The starting design was an 85-residue minibinder that rested its first and third helices against exotoxin type A from Streptococcus pyogenes. All structures and outcomes described here were computed, and none was checked by experiment.

Target sequence: QQDPDPSQLHRSSLVKNLQNIYFLYEGDPVTHENVKSVDQLLSHDLIYNVSGPNYDKLKTELKNQEMATLFKDKNVDIYGVEYYHLCYLCENAERSACIYGGVTNHEGNHLEIPKKIVVKVSIDGIQSLSFDIETNKKMVTAQELDYKVRKYLTDNKQLYTNGPSKYETGYIKFIPKNKESFWFDFFPEPEFTQSKYLMIYKDNETLDSNTSQIEVYLTTK

Starting binder sequence: SELYAAQYASFLIDQVIENIKHMVEHHEEHAPELSEDYLKEKEIFEALVKEFEELEENKASSAALSALLAKLRTKEIILNKLIKQ

Co-folded model of the target and the binder:
């Protein structure tokens, strides 16, 4: 489906604890370059010995075993929205970062000059602004692009706040050149859980940064 | 600010509760039997979830929420060990 039916979009005013989405996207993403997995907990995840501010290990959960196998023995770059670590990783339950997807091959994927991608934003049916995001990857995950778009809109346009959103509905649409377009809802179901909402990234959808377009559609309250 | 700190603590508590619920659900779906120690610790976890609900209703301080977060992380460790036995 290239565009959502309006009835498919969740309404921000109905979301309990909407500020939890703010904290997910206000924080820094989990990023690591040129790393190789060291273990698996389940057949469809990959575990990396990498350190960040509050973790010594990272687990990413992928769509299925076939996808995990594809990346298992490759050097990858990691870029993901952290929801919470845990804990199946060790007896002492030291904090680990957990994400969905967010892996791309490292070899041959670097751009010396980052690619700028124009994001066009329509508010209440009217194209109202545009801005650039950028990536240093030839093939980049939708998760990386989505985070950068939401971070910009949160910082500058009150997409998320530590209270209500300025907008009642919103979504991001990715338009690759030779594949069907797809979209992510900016708002979760009313009784969402953080990790369940972020499962939108599990399929590790990846886009050509040179040819893909991004549109955002928002409605005000 | 105190409001921001309380909201952030609640955000982290929600994450830990979700993780423990996931561990519990997965274990009970796949394990042939559940140990007495596991069931006791699960009951304590459920009481901590009710404590969180009460703290949220009473707009508890960030200090109270942080103390609850610490208890939940300890329970996470204990349940993880019992599940892996």
């Amino acid at each position: 489906q290239q565009d959502p039916d309006p009835s498919q979009l969740h309404r921000s005013s109905l979301v309990k604890n909407l500020q939890n989405i703010y904290f997910l996207y206000e924080g820094d993403p989990v990023t690591h370059e040129n790393v190789k997995s060291v273990d698996q907990l389940l057949s469809h995840d990959l575990i990396y010995n990498v350190s960040g501010p509050n973790y010594d290990k990272l687990k990413t959960e992928l769509k299925n075993q076939e996808m995990a196998t594809l990346f298992k023995d490759k050097n990858v770059d990691i870029y993901g929205v952290e929801y919470y670590h845990l804990c199946y990783l060790c007896e002492n339950a030291e904090r680990s970062a957990c994400i969905y997807g967010g892996v791309t091959n490292h070899e041959g994927n670097h751009l010396e000059i980052p690619k700028k991608i124009v994001v066009k934003v329509s508010i209440d049916g009217i194209q109202s602004l545009s801005f650039d995001i950028e990536t240093n990857k030839k093939m980049v995950t939708a998760q990386e692009l989505d985070y950068k778009v939401r971070k910009y809109l949160t910082d500058n346009k009150q997409l998320y706040t530590n209270g209500p959103s300025k907008y009642e509905t919103g979504y991001i649409k990715f338009i690759p050149k030779n594949k069907e377009s797809f979209w992510f809802d900016f708002f979760p179901e009313p009784e969402f859980t953080q990790s369940k909402y972020l499962m939108i990234y599990k399929d590790n959808e990846t886009l050509d940064s040179n040819t893909s377009q991004i549109e955002v559609y928002l409605t005000t309250k | 600010s105190e409001l921001y700190a309380a909201q952030y603590a609640s955000f982290l508590i929600d994450q830990v509760i979700e993780n423990i619920k996931h561990m519990v659900e997965h274990h009970e779906e796949h394990a042939p039997e559940l140990s007495e120690d596991y069931l006791k610790e699960k009951e304590i976890f459920e009481a901590l979830v009710k404590e969180f609900e009460e703290l949220e209703e009473n707009k508890a301080s960030s200090a109270a929420l942080s103390a609850l977060l610490a208890k939940l992380r300890t329970k996470e460790i204990i349940l993880n060990k019992l599940i892996k036995q």

On the binder's helix 1, Y4, Q7, Y8 and F11 gathered around target F23, with F11 also reaching target N20, L24 and Q194. Further along, binder Q15, V16 and N19 lay against target Y84, and binder E18 hydrogen-bonded to target Q194 and S195. From helix 3, E76, K81 and K84 met the target loop running from Y84 to E91.

Round 1 combined the binder substitutions Y8K, M23D and K84E. Y8 had leaned on target F23, M23 had no lasting contact, and K84 had lain against target Y88 and hydrogen-bonded to its backbone. The variant showed greatly reduced predicted binding. It could not be placed reliably on the target, and the starting sequence remained the working design. Glutamate cannot donate a hydrogen bond as lysine does, which may have contributed, but the three effects could not be separated.

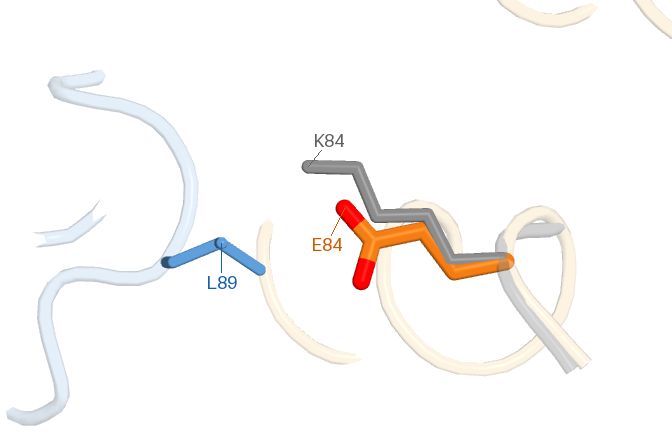
Binder K84E near target L89, with the old binder overlaid on the new pose, the old side chain gray, the new one orange and the target blue. In every panel, a dashed line is a polar contact in that particular model; the description keeps to bonds found in a majority of the models.

Round 2 tried H22D, I77E and N80L. Binder H22 had no regular partner, while I77 had grazed target E91, and N80 target Y88 and C90. Against the target, the variant was predicted to perform far worse than the working design. No dependable binding mode emerged. Placing an acid near target E91 may have caused repulsion, though that substitution was not tested alone.

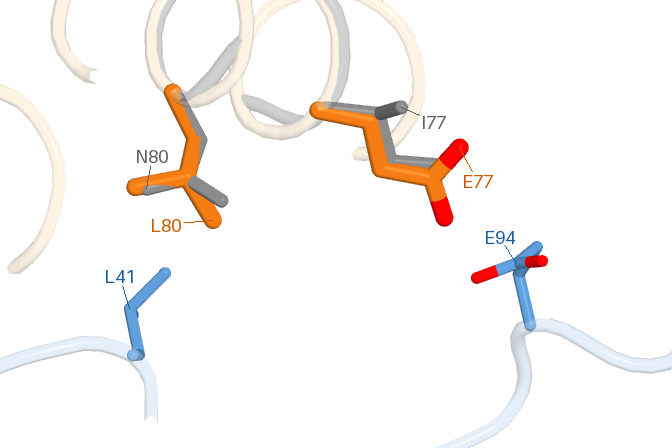
Binder I77E and N80L with target L41 and E94, the old binder overlaid on the new pose.

Round 3 introduced D14N, N19G and N80A. Binder D14 had hydrogen-bonded to target N20, N19 had rested on target Y84, and N80 had brushed target Y88 and C90. Together the changes helped predicted binding, and this variant became the working design. All three new residues made only faint contact: N14 with target N20 and Q194, G19 with target Y84 and L86, and A80 with target C87. Binder Q7 settled against target N162, while binder F11 and Q15 lost hydrogen bonds to target Q194. These contacts do not readily explain the gain, although smaller side chains may have eased the fit against the target loop.

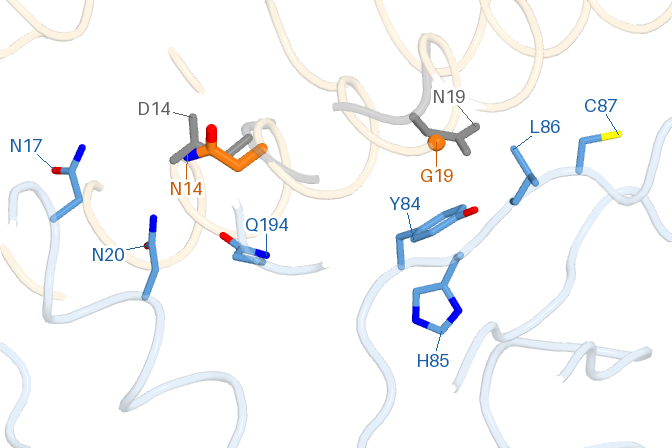
Binder N19G and D14N among target residues including N20, Y84, L86 and Q194.

Round 4 brought together Y4L, F11L, H22W and E76Y. Binder Y4 and F11 had both touched target F23, H22 had by now formed a hydrogen bond to target Y84, and E76 had lain against target L86. For this variant, modelled binding probably deteriorated sharply. It had no convincing position on the target and was dropped. Losing two aromatic rings around target F23 could have been responsible, as could adding bulk beside the loop.

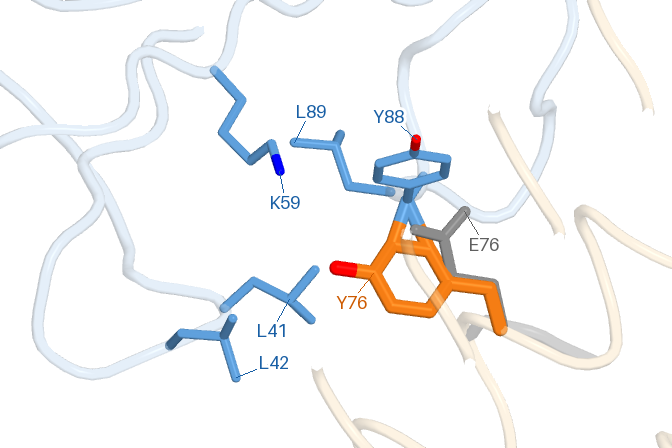
Binder E76Y with target L41, L42, K59, Y88 and L89, the old binder overlaid on the new pose.

Round 5 made the single substitution G19Y, where the binder's glycine had only skimmed target Y84 and L86. The variant showed much weaker predicted binding, and its placement became uncertain. Since the earlier asparagine had been accommodated, the likely explanation was a gap too narrow for a tyrosine ring. Glycine stayed.

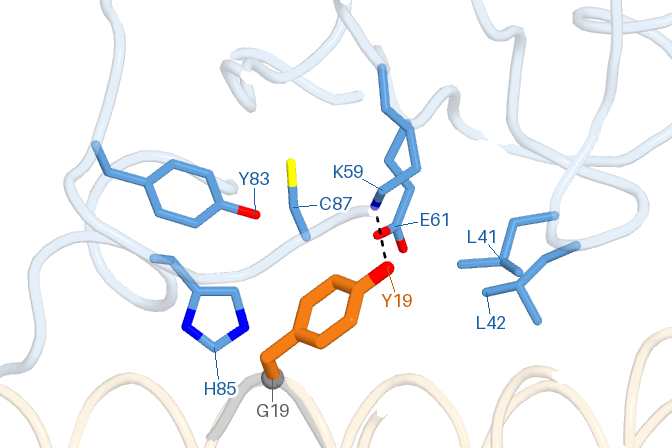
Binder G19Y with target residues including Y83, H85 and C87, the old binder overlaid on the new pose.

Round 6 tested F11H. The binder's phenylalanine had sat among target N20, F23, L24 and Q194. In the prediction, the variant performed far worse than the working design, leaving no trustworthy contacts to inspect. Histidine is aromatic too, but it is smaller and more polar, so it probably made a poor partner for the hydrophobic surface of target F23 and L24. F11 was retained.

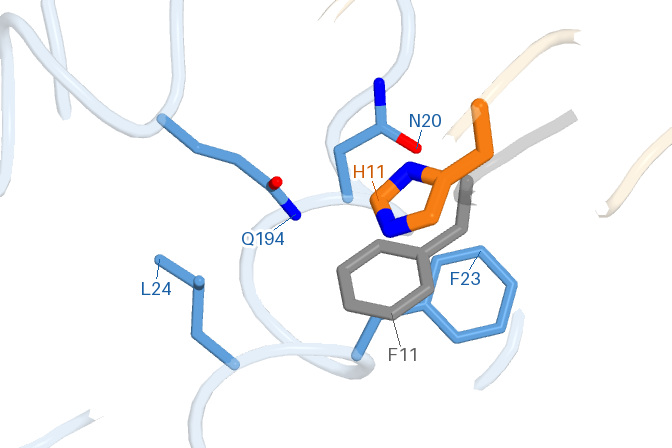
Binder F11H with target N20, F23, L24 and Q194.

Round 7 shortened a side chain by one carbon with Q7N. Binder Q7 had touched target F23 and N162 and hydrogen-bonded to the latter. The change helped computed binding and was carried forward. N7 kept both partners and a hydrogen bond to N162 while adding contact with target Q19, and binder Y4 came to rest against target E26. The shorter amide may have seated this end of helix 1 more snugly, even though binder Q15 lost its hold on target Y83.

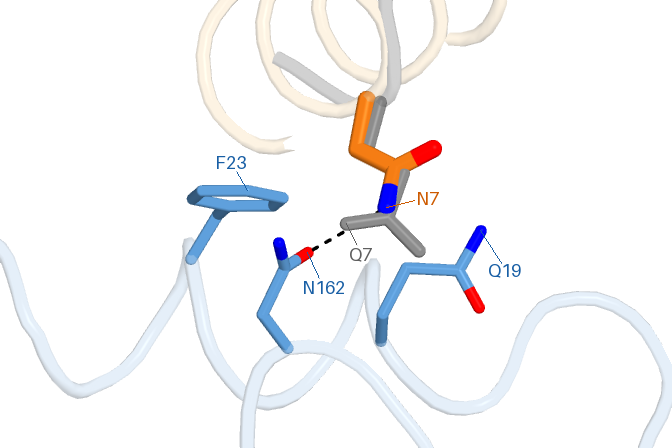
Binder Q7N with target Q19, F23 and N162.

Round 8 tried A80F on helix 3, where the alanine had made only glancing contact with target Y88. For this variant, predicted binding probably persisted about unchanged, so the working design kept alanine. The new ring lay against target L89 and C90, and some contacts formed elsewhere, but binder N7 drew away from target Q19 and binder E76 from target L86. The gains and losses may have cancelled.

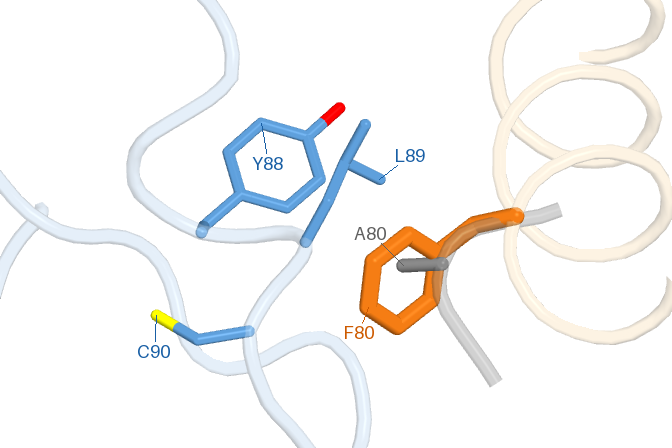
Binder A80F with target Y88, L89 and C90.

Round 9 combined L3E, N14M, H26Y and A80F. Binder L3 had lightly touched target N162, N14 target N20 and Q194, and A80 target Y88, while H26 had no consistent contact. The variant showed greatly reduced binding in the prediction and was set aside. With no reliable complex, contacts could not explain the loss. A new charge at binder position 3, beside target N162, was one possible cause.

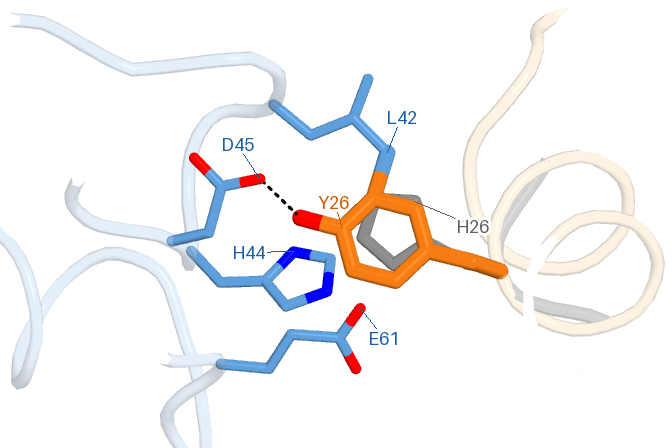
Binder H26Y with target L42, H44, D45 and E61, the old binder overlaid on the new pose.

Round 10 made N7Y, F11Y, G19T and R73E. Binder N7 and F11 had flanked target F23, G19 had just reached target H85, and R73 had sat near the like charge of target R95. The variant was predicted to perform far worse than the working design, and no clear docking arrangement remained. Any relief of charge repulsion was perhaps outweighed by enlarging three side chains on the contact face of helix 1.

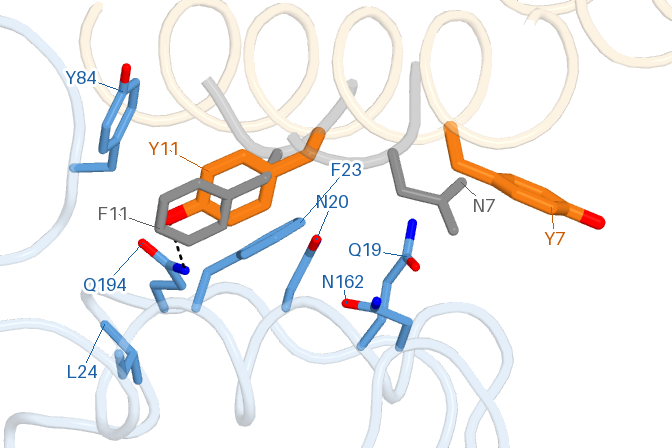
Binder F11Y and N7Y with target residues including Q19, F23, L24, N162 and Q194.

Round 11 tested E76W alone, replacing a binder glutamate that had rested on target L86. The change severely hurt predicted binding and was not kept. The binder no longer had a well-defined place on the target. Tryptophan might seem a natural partner for leucine, but this result, like the variant containing E76Y, suggested too little room for a large ring or a need for the polar group.

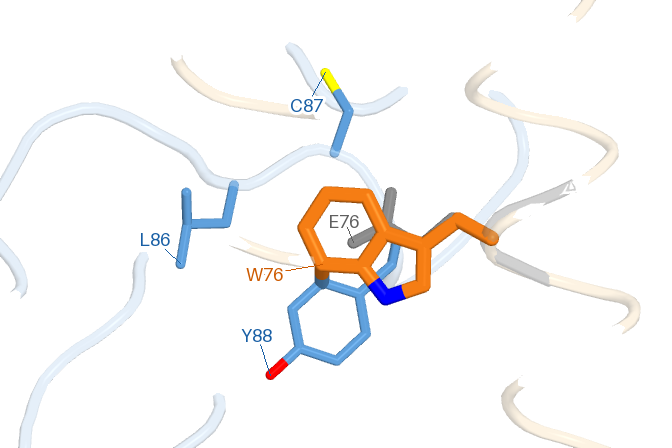
Binder E76W with target L86, C87 and Y88, the old binder overlaid on the new pose.

Round 12 joined Y8K, H26Y and A80F. Binder Y8 had lain on target F23, H26 had lacked a steady partner, and A80 had grazed target Y88. For this variant, modelled binding probably stayed much the same, and the working design was unchanged. K8 still touched target F23, presumably through its hydrocarbon stem. Y26 met target Y88, and F80 spread over target L86, Y88, L89 and A93. These additions may have offset a cost of losing the tyrosine, or may simply have mattered little.

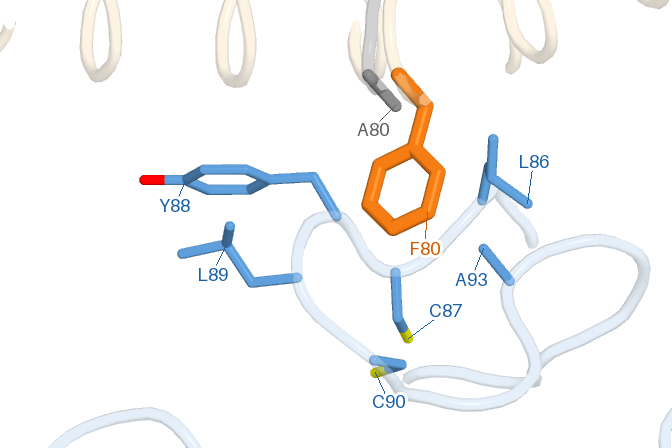
Binder A80F with target L86, C87, Y88, L89, C90 and A93.

Round 13 introduced N14M, K21E, P32G and A80F. Binder N14 had brushed target N20 and Q194, and A80 target Y88, while neither K21 nor the loop residue P32 had held any stable contact. The variant showed improved predicted binding and became the working design. M14 lay against target N17, and F80 nestled among target L86, C87, Y88 and A93. E21 and G32 found no steady partners, but binder Q15 and E18 gained hydrogen bonds to target Q194 and T193, respectively. Added packing from both helices was a plausible reason. Because A80F alone had been neutral, the gain seemed to need at least one of its companions.

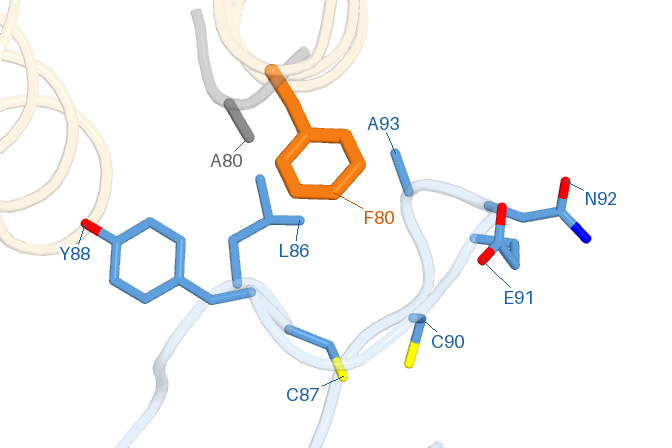
Binder A80F with target residues including L86, C87, Y88 and A93.

Round 14 tried Y4H, N7L and Y8L. All three binder residues had touched target F23, with Y4 also hydrogen-bonding to target E26 and N7 to target N162. The variant performed far worse than the working design in the prediction and could not be positioned with confidence. Leucine cannot reproduce the amide's hydrogen bonds, and removing both tyrosines probably loosened the cluster around target F23, though no single substitution could be blamed.

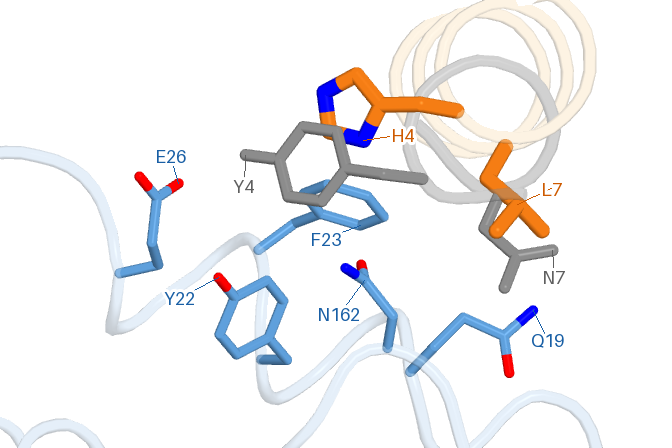
Binder N7L and Y4H with target Q19, Y22, F23, E26 and N162.

The best design overall came from round 13 and differed from the start by Q7N, D14M, N19G, K21E, P32G and N80F. Its predicted binding was far better than that of the starting design, and its interface was modelled with moderate confidence.

Final binder sequence: SELYAANYASFLIMQVIEGIEHMVEHHEEHAGELSEDYLKEKEIFEALVKEFEELEENKASSAALSALLAKLRTKEIILFKLIKQ

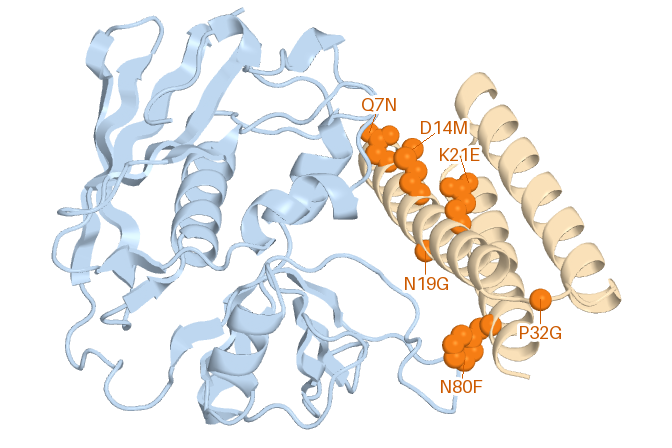
The final complex, with the target pale blue, the binder pale orange and the side chains that differ from the start as orange spheres.

The predictions favored a binder that covered both the helical patch around target F23 and the loop from target Y84 to A93. At the first, they favored phenylalanine at binder position 11 and a short hydrogen-bonding amide at 7, accompanied by tyrosines at 4 and 8, although lysine at 8 was tolerated in one combination. Binder Q15 and E18 supplied hydrogen bonds to target T193, Q194 and S195, and binder M14 added packing on target N17, though none of these was tested alone.

Along the loop, the favored design had glycine at binder position 19, glutamate at 76 bonding to target Y84, and hydrophobic contacts from binder V16, M23, I77 and F80, with F80 part of a gain only in combination. The predictions argued most directly against histidine at 11, tyrosine at 19 and tryptophan at 76. Less directly, they disfavored replacing several of the residues around target F23 at once, or adding acids at binder positions 3, 23, 77 and 84.